User: The target is a cupin from Corynebacterium: MDNLDTKARDLLAKAINSAHGRAAKIIINEGHLRQTAIALAKGTETSEHNAPKCESVLVLMGEIAIGDAIVGEGEFFVPDADRRTVTANEHSVYLLTTVV

The starting minibinder is: SEREEKQRLTRETRRLLAKAKRTAANQGAVTAAEAHVNILLAQGPDVEIDDLKQLIKMLKVVLAQ

Predicted structure:
Amino acid sequence: MDNLDTKARDLLAKAINSAHGRAAKIIINEGHLRQTAIALAKGTETSEHNAPKCESVLVLMGEIAIGDAIVGEGEFFVPDADRRTVTANEHSVYLLTTVV
Amino acid sequence: SEREEKQRLTRETRRLLAKAKRTAANQGAVTAAEAHVNILLAQGPDVEIDDLKQLIKMLKVVLAQ
Repeated sequence: MDNLDTKARDLLAKAINSAHGRAAKIIINEGHLRQTAIALAKGTETSEHNAPKCESVLVLMGEIAIGDAIVGEGEFFVPDADRRTVTANEHSVYLLTTVV
Repeated sequence: SEREEKQRLTRETRRLLAKAKRTAANQGAVTAAEAHVNILLAQGPDVEIDDLKQLIKMLKVVLAQ
């Protein structure tokens, strides 16, 4: 049975085994709605990126830092439009939702 | 080959993003789309062909606005 938890675990394994400590997979791409799962090995940091106005982050596994916010498993965060760095405090998977 | 197909789809993805930056009516949507392009392409050679196709689908929605 495929579900989001299974996809998250598989994606995290891919990230841990990758050279850059990260992996991503598009989960939903329907009309204007996008959801992308991102896995980060512990200690991995993303480069700078601008947060779109219609964006949310849901942590499926682990814990990430987004700017000043610490977001853990089962928690969600709606970023401001400001540029943010994401750092994995633990092996983590999060779901990024945007409207295009 | 798979590598050649990924390269082709990556070039098409970047071409459509550049077009959207120049011409799309909703530049907020372009910003959102670019974030997804950058996230997926940061995987380098590990990016999946299906995800590249999904990025192209997304950019066409943005361009159709």

Where do they meet?

Advisor: The binder's second and third helices lie across target strands carrying A24, I26, R34, T36, I38 and T98. Target K14 and K25 offer positive charges, with P52 and V100 in loops at the site. Every structure and binding effect here is a model's prediction, with no measurement behind it.

User: Binder Q43 touches target A23 and A24, hydrogen bonding to the A24 backbone, while M58 rests on target R34 and V100. Characterise the outcome of Q to W at position 43 with M to W at position 58.

Advisor: Impaired binding is predicted, so the starting design stays. Neither tryptophan can be placed reliably. Their rings may be too bulky, though either mutation could be responsible.

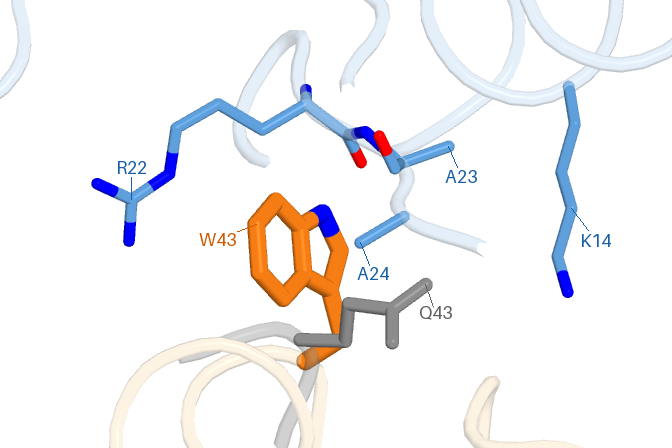
Q to W at position 43 near target K14, A23 and A24, with the old side chain gray, the new orange and target residues blue. Dashes in these pictures mark polar contacts in a single prediction; the discussion ignores those that don't recur across predictions.

User: If the binder instead acquires only Q to R at position 43, the same A24 partner, which way does binding move?

Advisor: Sharply downward, the model suggests, with no dependable pose. Arginine is longer and brings positive charge near target K14, so the compact, neutral glutamine probably fits better.

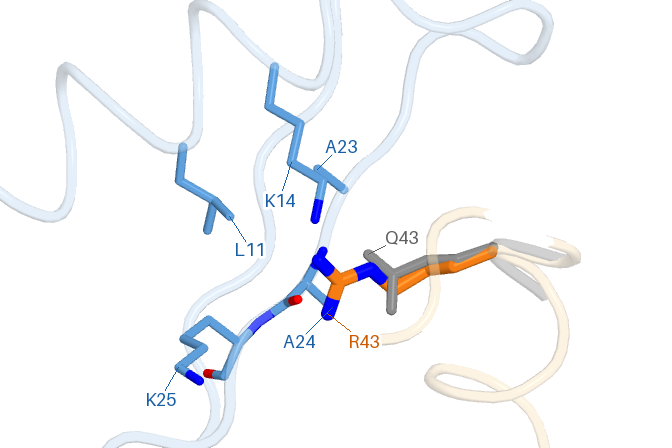
Q to R at position 43, overlaid on the earlier pose, near target K14, A24 and K25.

User: Binder I39 leans on target I38, and E48 forms salt bridges with target K14 and K25. Is I to V at position 39 with E to R at position 48 expected to increase affinity?

Advisor: No, a large decrease is expected, and the placement becomes uncertain. Arginine facing those lysines would plausibly turn attraction into repulsion.

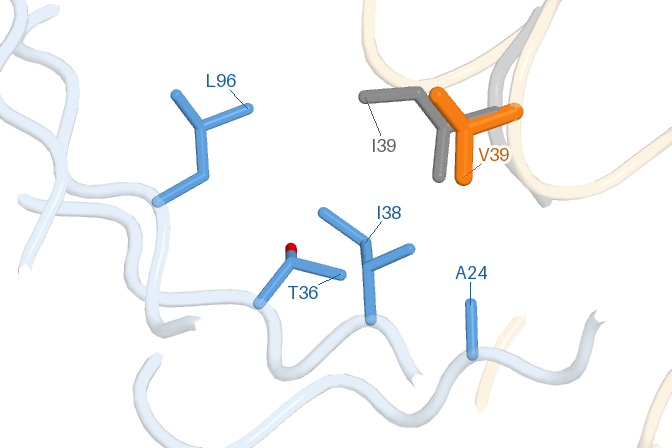
I to V at position 39, overlaid on the earlier pose, near target T36 and I38.

User: Predict how I to V at position 39 alone, at that I38 contact, shifts affinity.

Advisor: Upward; predicted affinity rises greatly, making this the best design so far. Valine still touches I38, while binder T31 gains target N50 and P52, and A32 gains target T98, though some polar contacts elsewhere lapse. The smaller side chain may let the helix settle closer. This also implicates the arginine in the previous mutant.

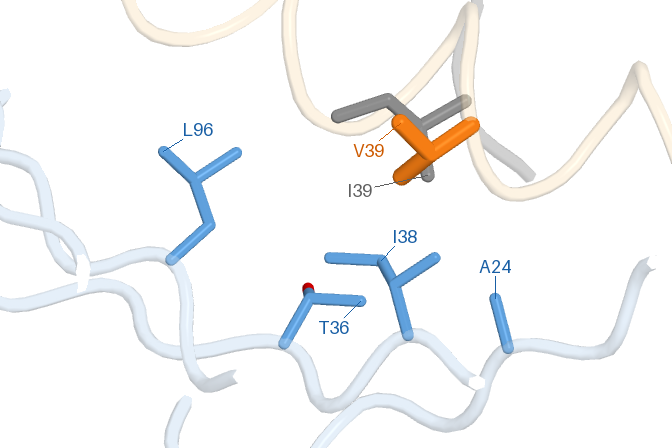
I to V at position 39 near target A24, T36 and I38.

User: Binder G28 has no lasting contact, and L40 lies against target A24, I26 and T36. Does G to E at position 28 with L to I at position 40 reduce affinity?

Advisor: No, predicted affinity increases, and both mutations carry forward. E28 reaches target K53, and I40 adds K25 to the leucine's partners. An acid beside a lysine and a branched hydrophobic group against the strand could each help.

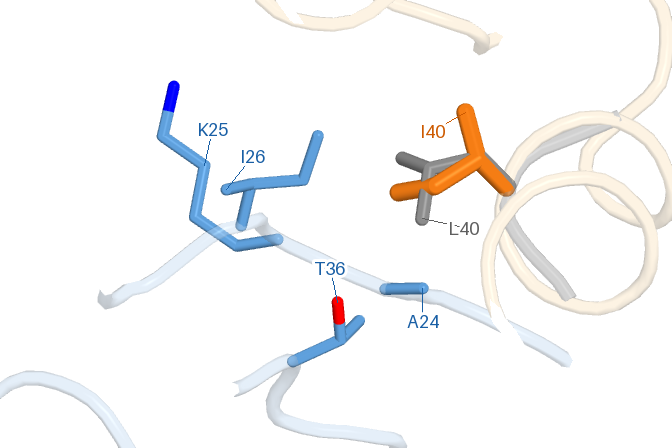
L to I at position 40 near target A24, K25, I26 and T36.

User: Binder I40 now fills that spot, while K57 grazes target N29 and E30. Characterise I to M at position 40 with K to L at position 57.

Advisor: Greatly impaired binding is predicted, so neither is kept. M40 loses target T36, and L57 only brushes N29. Flexible methionine may fill the space less snugly, but the lost lysine could matter too.

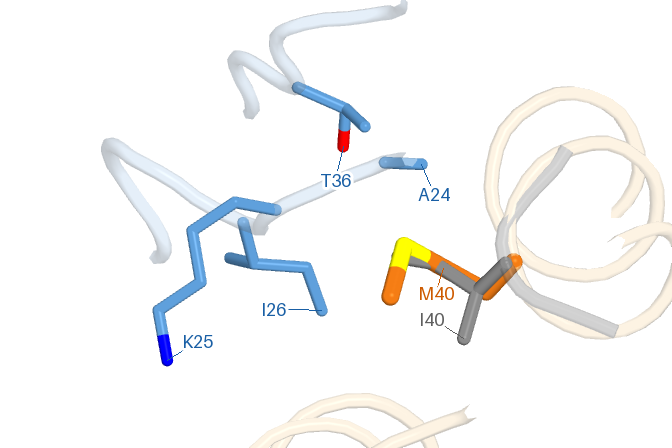
I to M at position 40 near target A24, I26 and T36.

User: Binder A32 sits against target T98. If the best design so far acquires A to Q at position 32, where does binding go?

Advisor: Far downward in the prediction. Glutamine hydrogen bonds to target R83 and the K53 and V99 backbones, but binder E28, A29 and T31 lose contacts with target K53, V100 and N50. The larger residue seems to displace its neighbours.

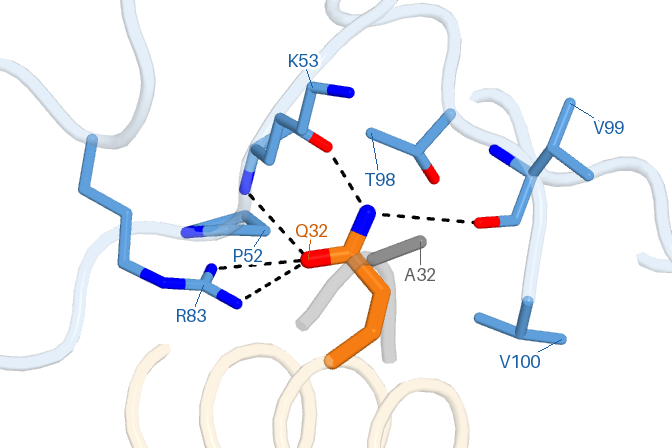
A to Q at position 32 near target K53, R83, T98 and V99.

User: Binder L55 rests on target I26, and K57 still skims target N29 and E30. Should L to W at position 55 with K to S at position 57 increase affinity?

Advisor: No, a steep decrease is expected, without a trustworthy pose. Tryptophan may crowd I26, although serine's share is unknown.

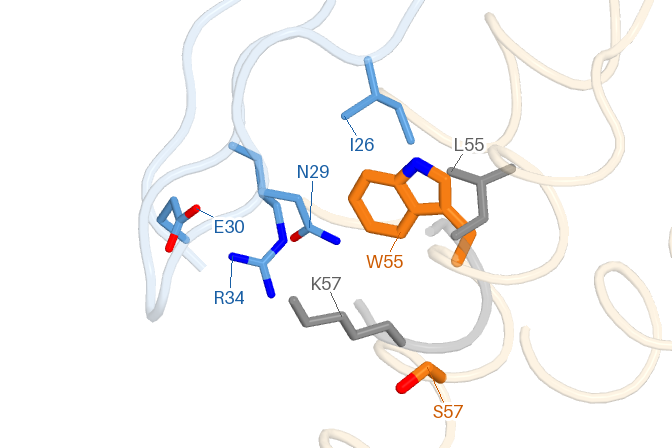
L to W at position 55 and K to S at position 57 near target I26, N29 and E30.

User: Binder A33 just brushes target V100. H36 touches target R34, Q35, L96 and T98, hydrogen bonding to T36 and T98. Predict the effect of A to M at position 33 with H to F at position 36.

Advisor: Affinity likely drops a long way, and the arrangement is unresolved. Phenylalanine keeps a ring but cannot make histidine's hydrogen bonds; methionine's bulk may also interfere.

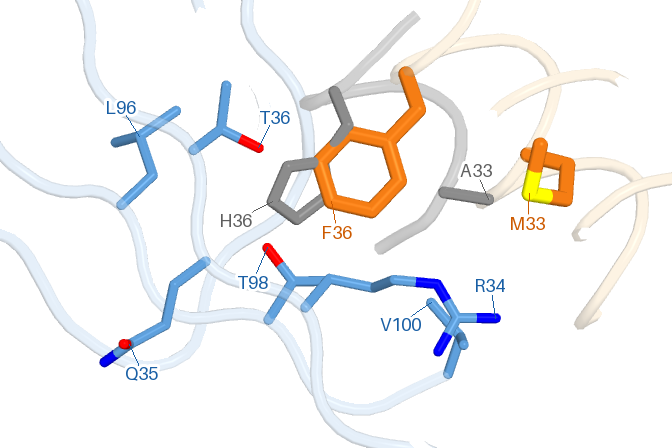
H to F at position 36 and A to M at position 33 near target T36, T98 and V100.

User: Binder D46 makes a backbone hydrogen bond with target K14. Does D to E at position 46, with H to E at position 36 among those threonines, reduce affinity?

Advisor: Yes, predicted affinity falls heavily. E46 keeps the backbone bond, but E36 holds only target T36, and binder E28, A32 and I40 each lose contact with a partner. Losing histidine's broad reach is the likelier cause, though it is not isolated.

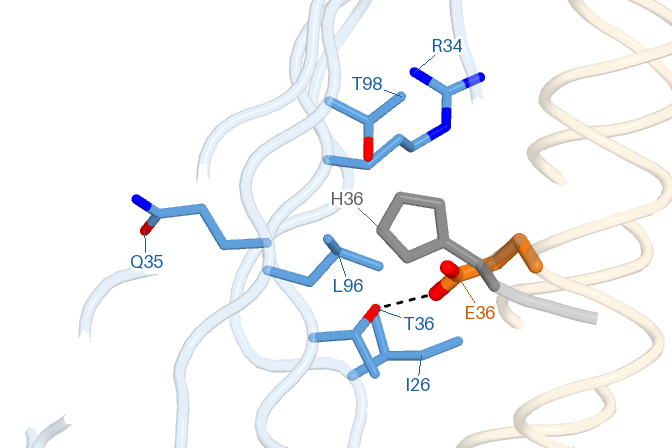
H to E at position 36 near target R34, T36 and T98.

User: Binder V62 touches target V100. Characterise V to M at position 62 with D to R at position 46, the K14 partner.

Advisor: Severely impaired binding is predicted, with no clear docking. Positive charge near K14 and extra length against V100 are both plausible causes.

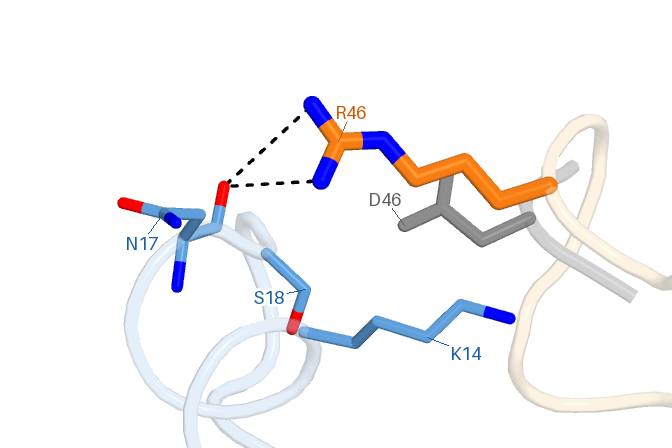
D to R at position 46 near target K14, N17 and S18.

User: If the only mutation is V to L at position 62, against target V100, where does binding move?

Advisor: Strongly downward, as modelled. Leucine makes no lasting contact, and binder Q65 loses its hydrogen bond to the V100 backbone. Valine's short, branched shape seems to matter beyond being hydrophobic.

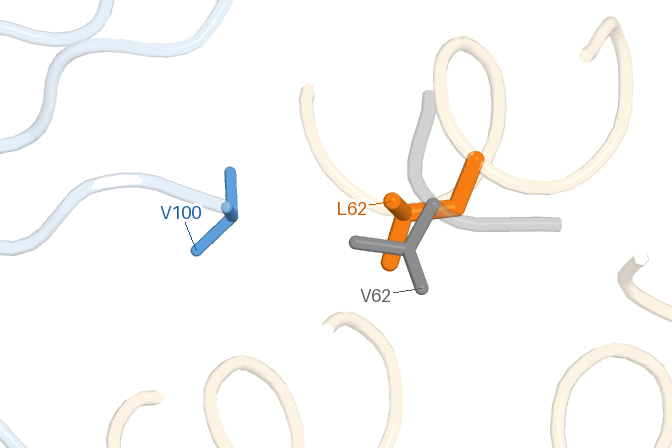
V to L at position 62 near target V100.

User: Binder D51 touches target K25 and I26, with a salt bridge to K25; L55 also touches I26. Is D to A at position 51 with L to Y at position 55 expected to increase affinity?

Advisor: No, a large loss is expected, and the pose is in doubt. Alanine cannot pair with K25, and tyrosine may be too big beside I26.

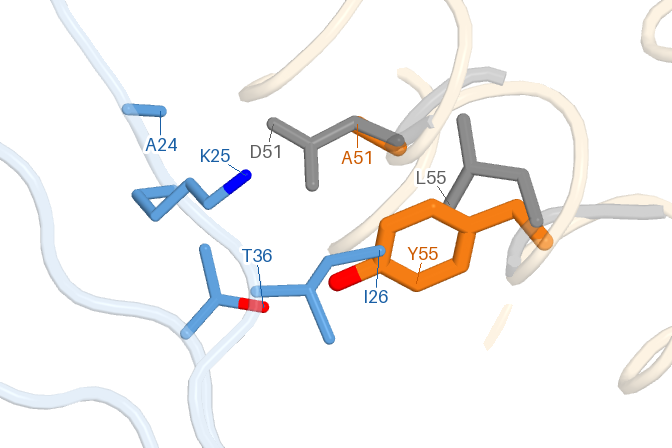
D to A at position 51 and L to Y at position 55, overlaid on the earlier pose, near target K25 and I26.

User: Binder T13, in the first helix, has no regular target contact, and V61 grazes target G31 and R34. Predict the direction for T to I at position 13 with V to E at position 61.

Advisor: Upward; affinity likely rises, and this becomes the best design so far. E61 forms a salt bridge with R34, while binder K57 and M58 engage target N29 and Q54 leaves target I26. The charge pair is the visible explanation, but I13, still without contacts, could contribute indirectly.

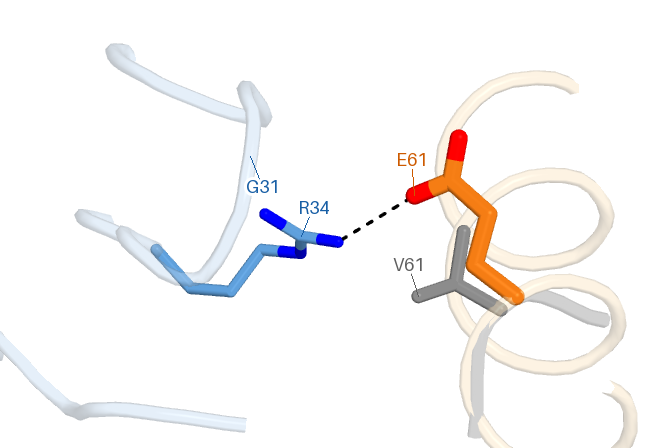
V to E at position 61 near target G31 and R34.

User: Binder A29 touches target V100. Does A to L at position 29 reduce affinity?

Advisor: Yes, predicted affinity decreases greatly. Leucine still meets V100, but binder D50, D51 and M58 lose interactions with target K25, I26 and N29. Added bulk may shift the whole binder.

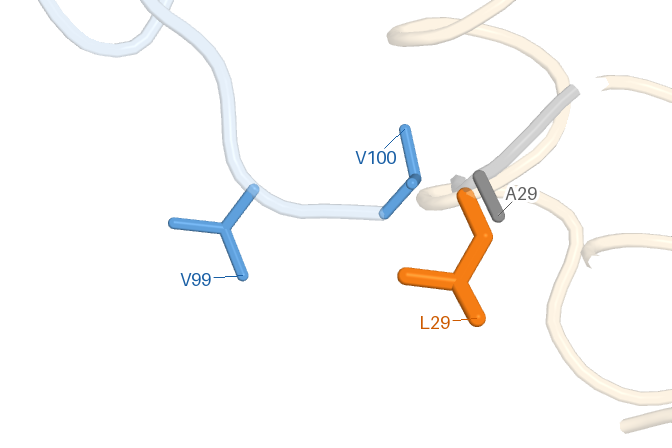
A to L at position 29 near target V99 and V100.

User: Characterise L to K at position 55, where leucine rests on target I26.

Advisor: Much weaker binding is predicted, with no settled pose. Lysine would put charge against a hydrophobic side chain. Together with the tryptophan and tyrosine mutants, this suggests a preference for moderate, nonpolar bulk.

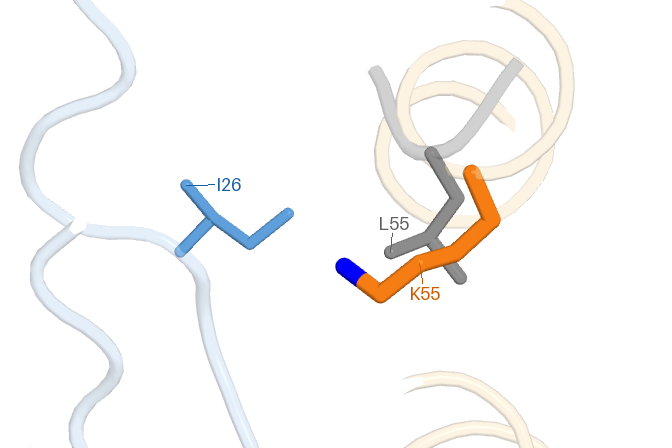
L to K at position 55 near target I26.

User: Binder H36 bonds to target T36 and T98, and E61 pairs with target R34. With H to Q at position 36 and E to Y at position 61, where does binding go?

Advisor: Downward, the model indicates, so neither stays. Q36 keeps R34 and the T36 bond but loses Q35, L96 and T98. Y61 exchanges the salt bridge for target G31, H32 and V100. Those gains apparently fail to cover the losses.

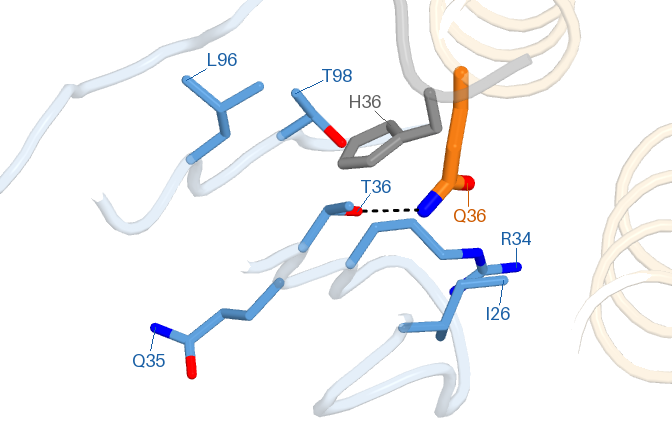
H to Q at position 36 near target R34, T36 and T98.

User: Binder D46 has its backbone bond with target K14, and K57 bonds to the target's N29 backbone. Should D to R at position 46 with K to T at position 57 increase affinity?

Advisor: No, a large decrease is expected. R46 merely grazes target S18, T57 has no stable partner, and binder Q54 and Q65 lose hydrogen bonds. Repulsion near K14 or threonine's short reach could each explain it.

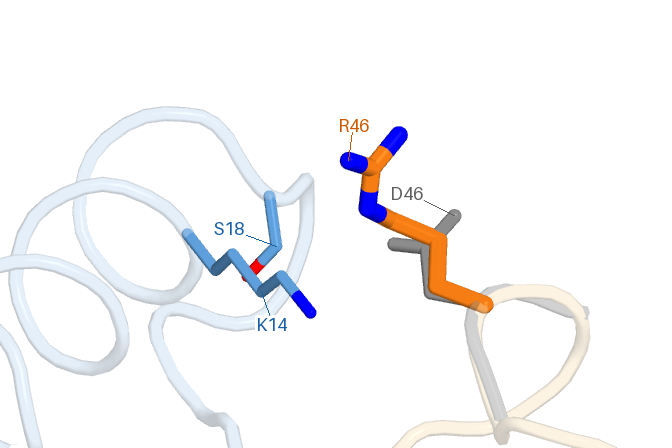
D to R at position 46 near target K14 and S18.

User: Which design comes out best, and what does this target want?

Advisor: The best carries I13, E28, V39, I40 and E61, with a confidently modelled interface and far better predicted binding than the start: SEREEKQRLTREIRRLLAKAKRTAANQEAVTAAEAHVNVILAQGPDVEIDDLKQLIKMLKEVLAQ

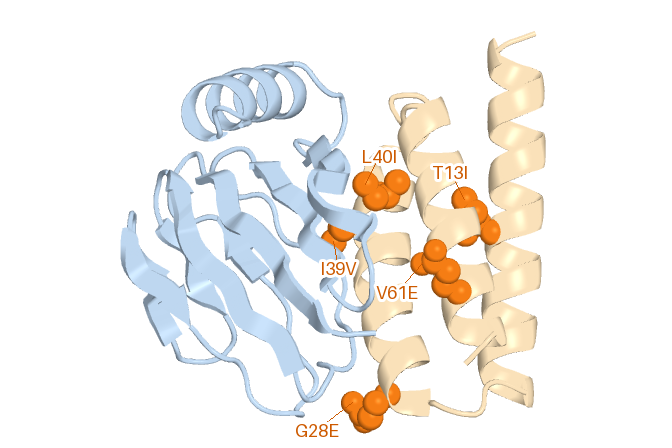
The final complex, with the target pale blue, the binder pale orange and side chains differing from the start as orange spheres.

The predictions favor histidine at binder position 36, bonding to target T36 and T98, and glutamine at 43, bonding to the target's A24 backbone. They favor closely fitted hydrophobic residues: binder V39 on target I38, I40 and L55 on target I26, and V62 on target V100, with alanines at 29 and 32.

Acids suit the target's positive charges: binder E48, D50 and D51 around target K14 and K25, E61 at target R34, and E28 beside target K53. Binder Q54 and K57 add hydrogen bonds to target N29. Several of these preferences rest on paired mutations and are less certain.

The predictions disfavor arginine near target K14 and K25, charge at binder position 55, and extra bulk at 29, 32 or 62, where a larger side chain can cost contacts elsewhere.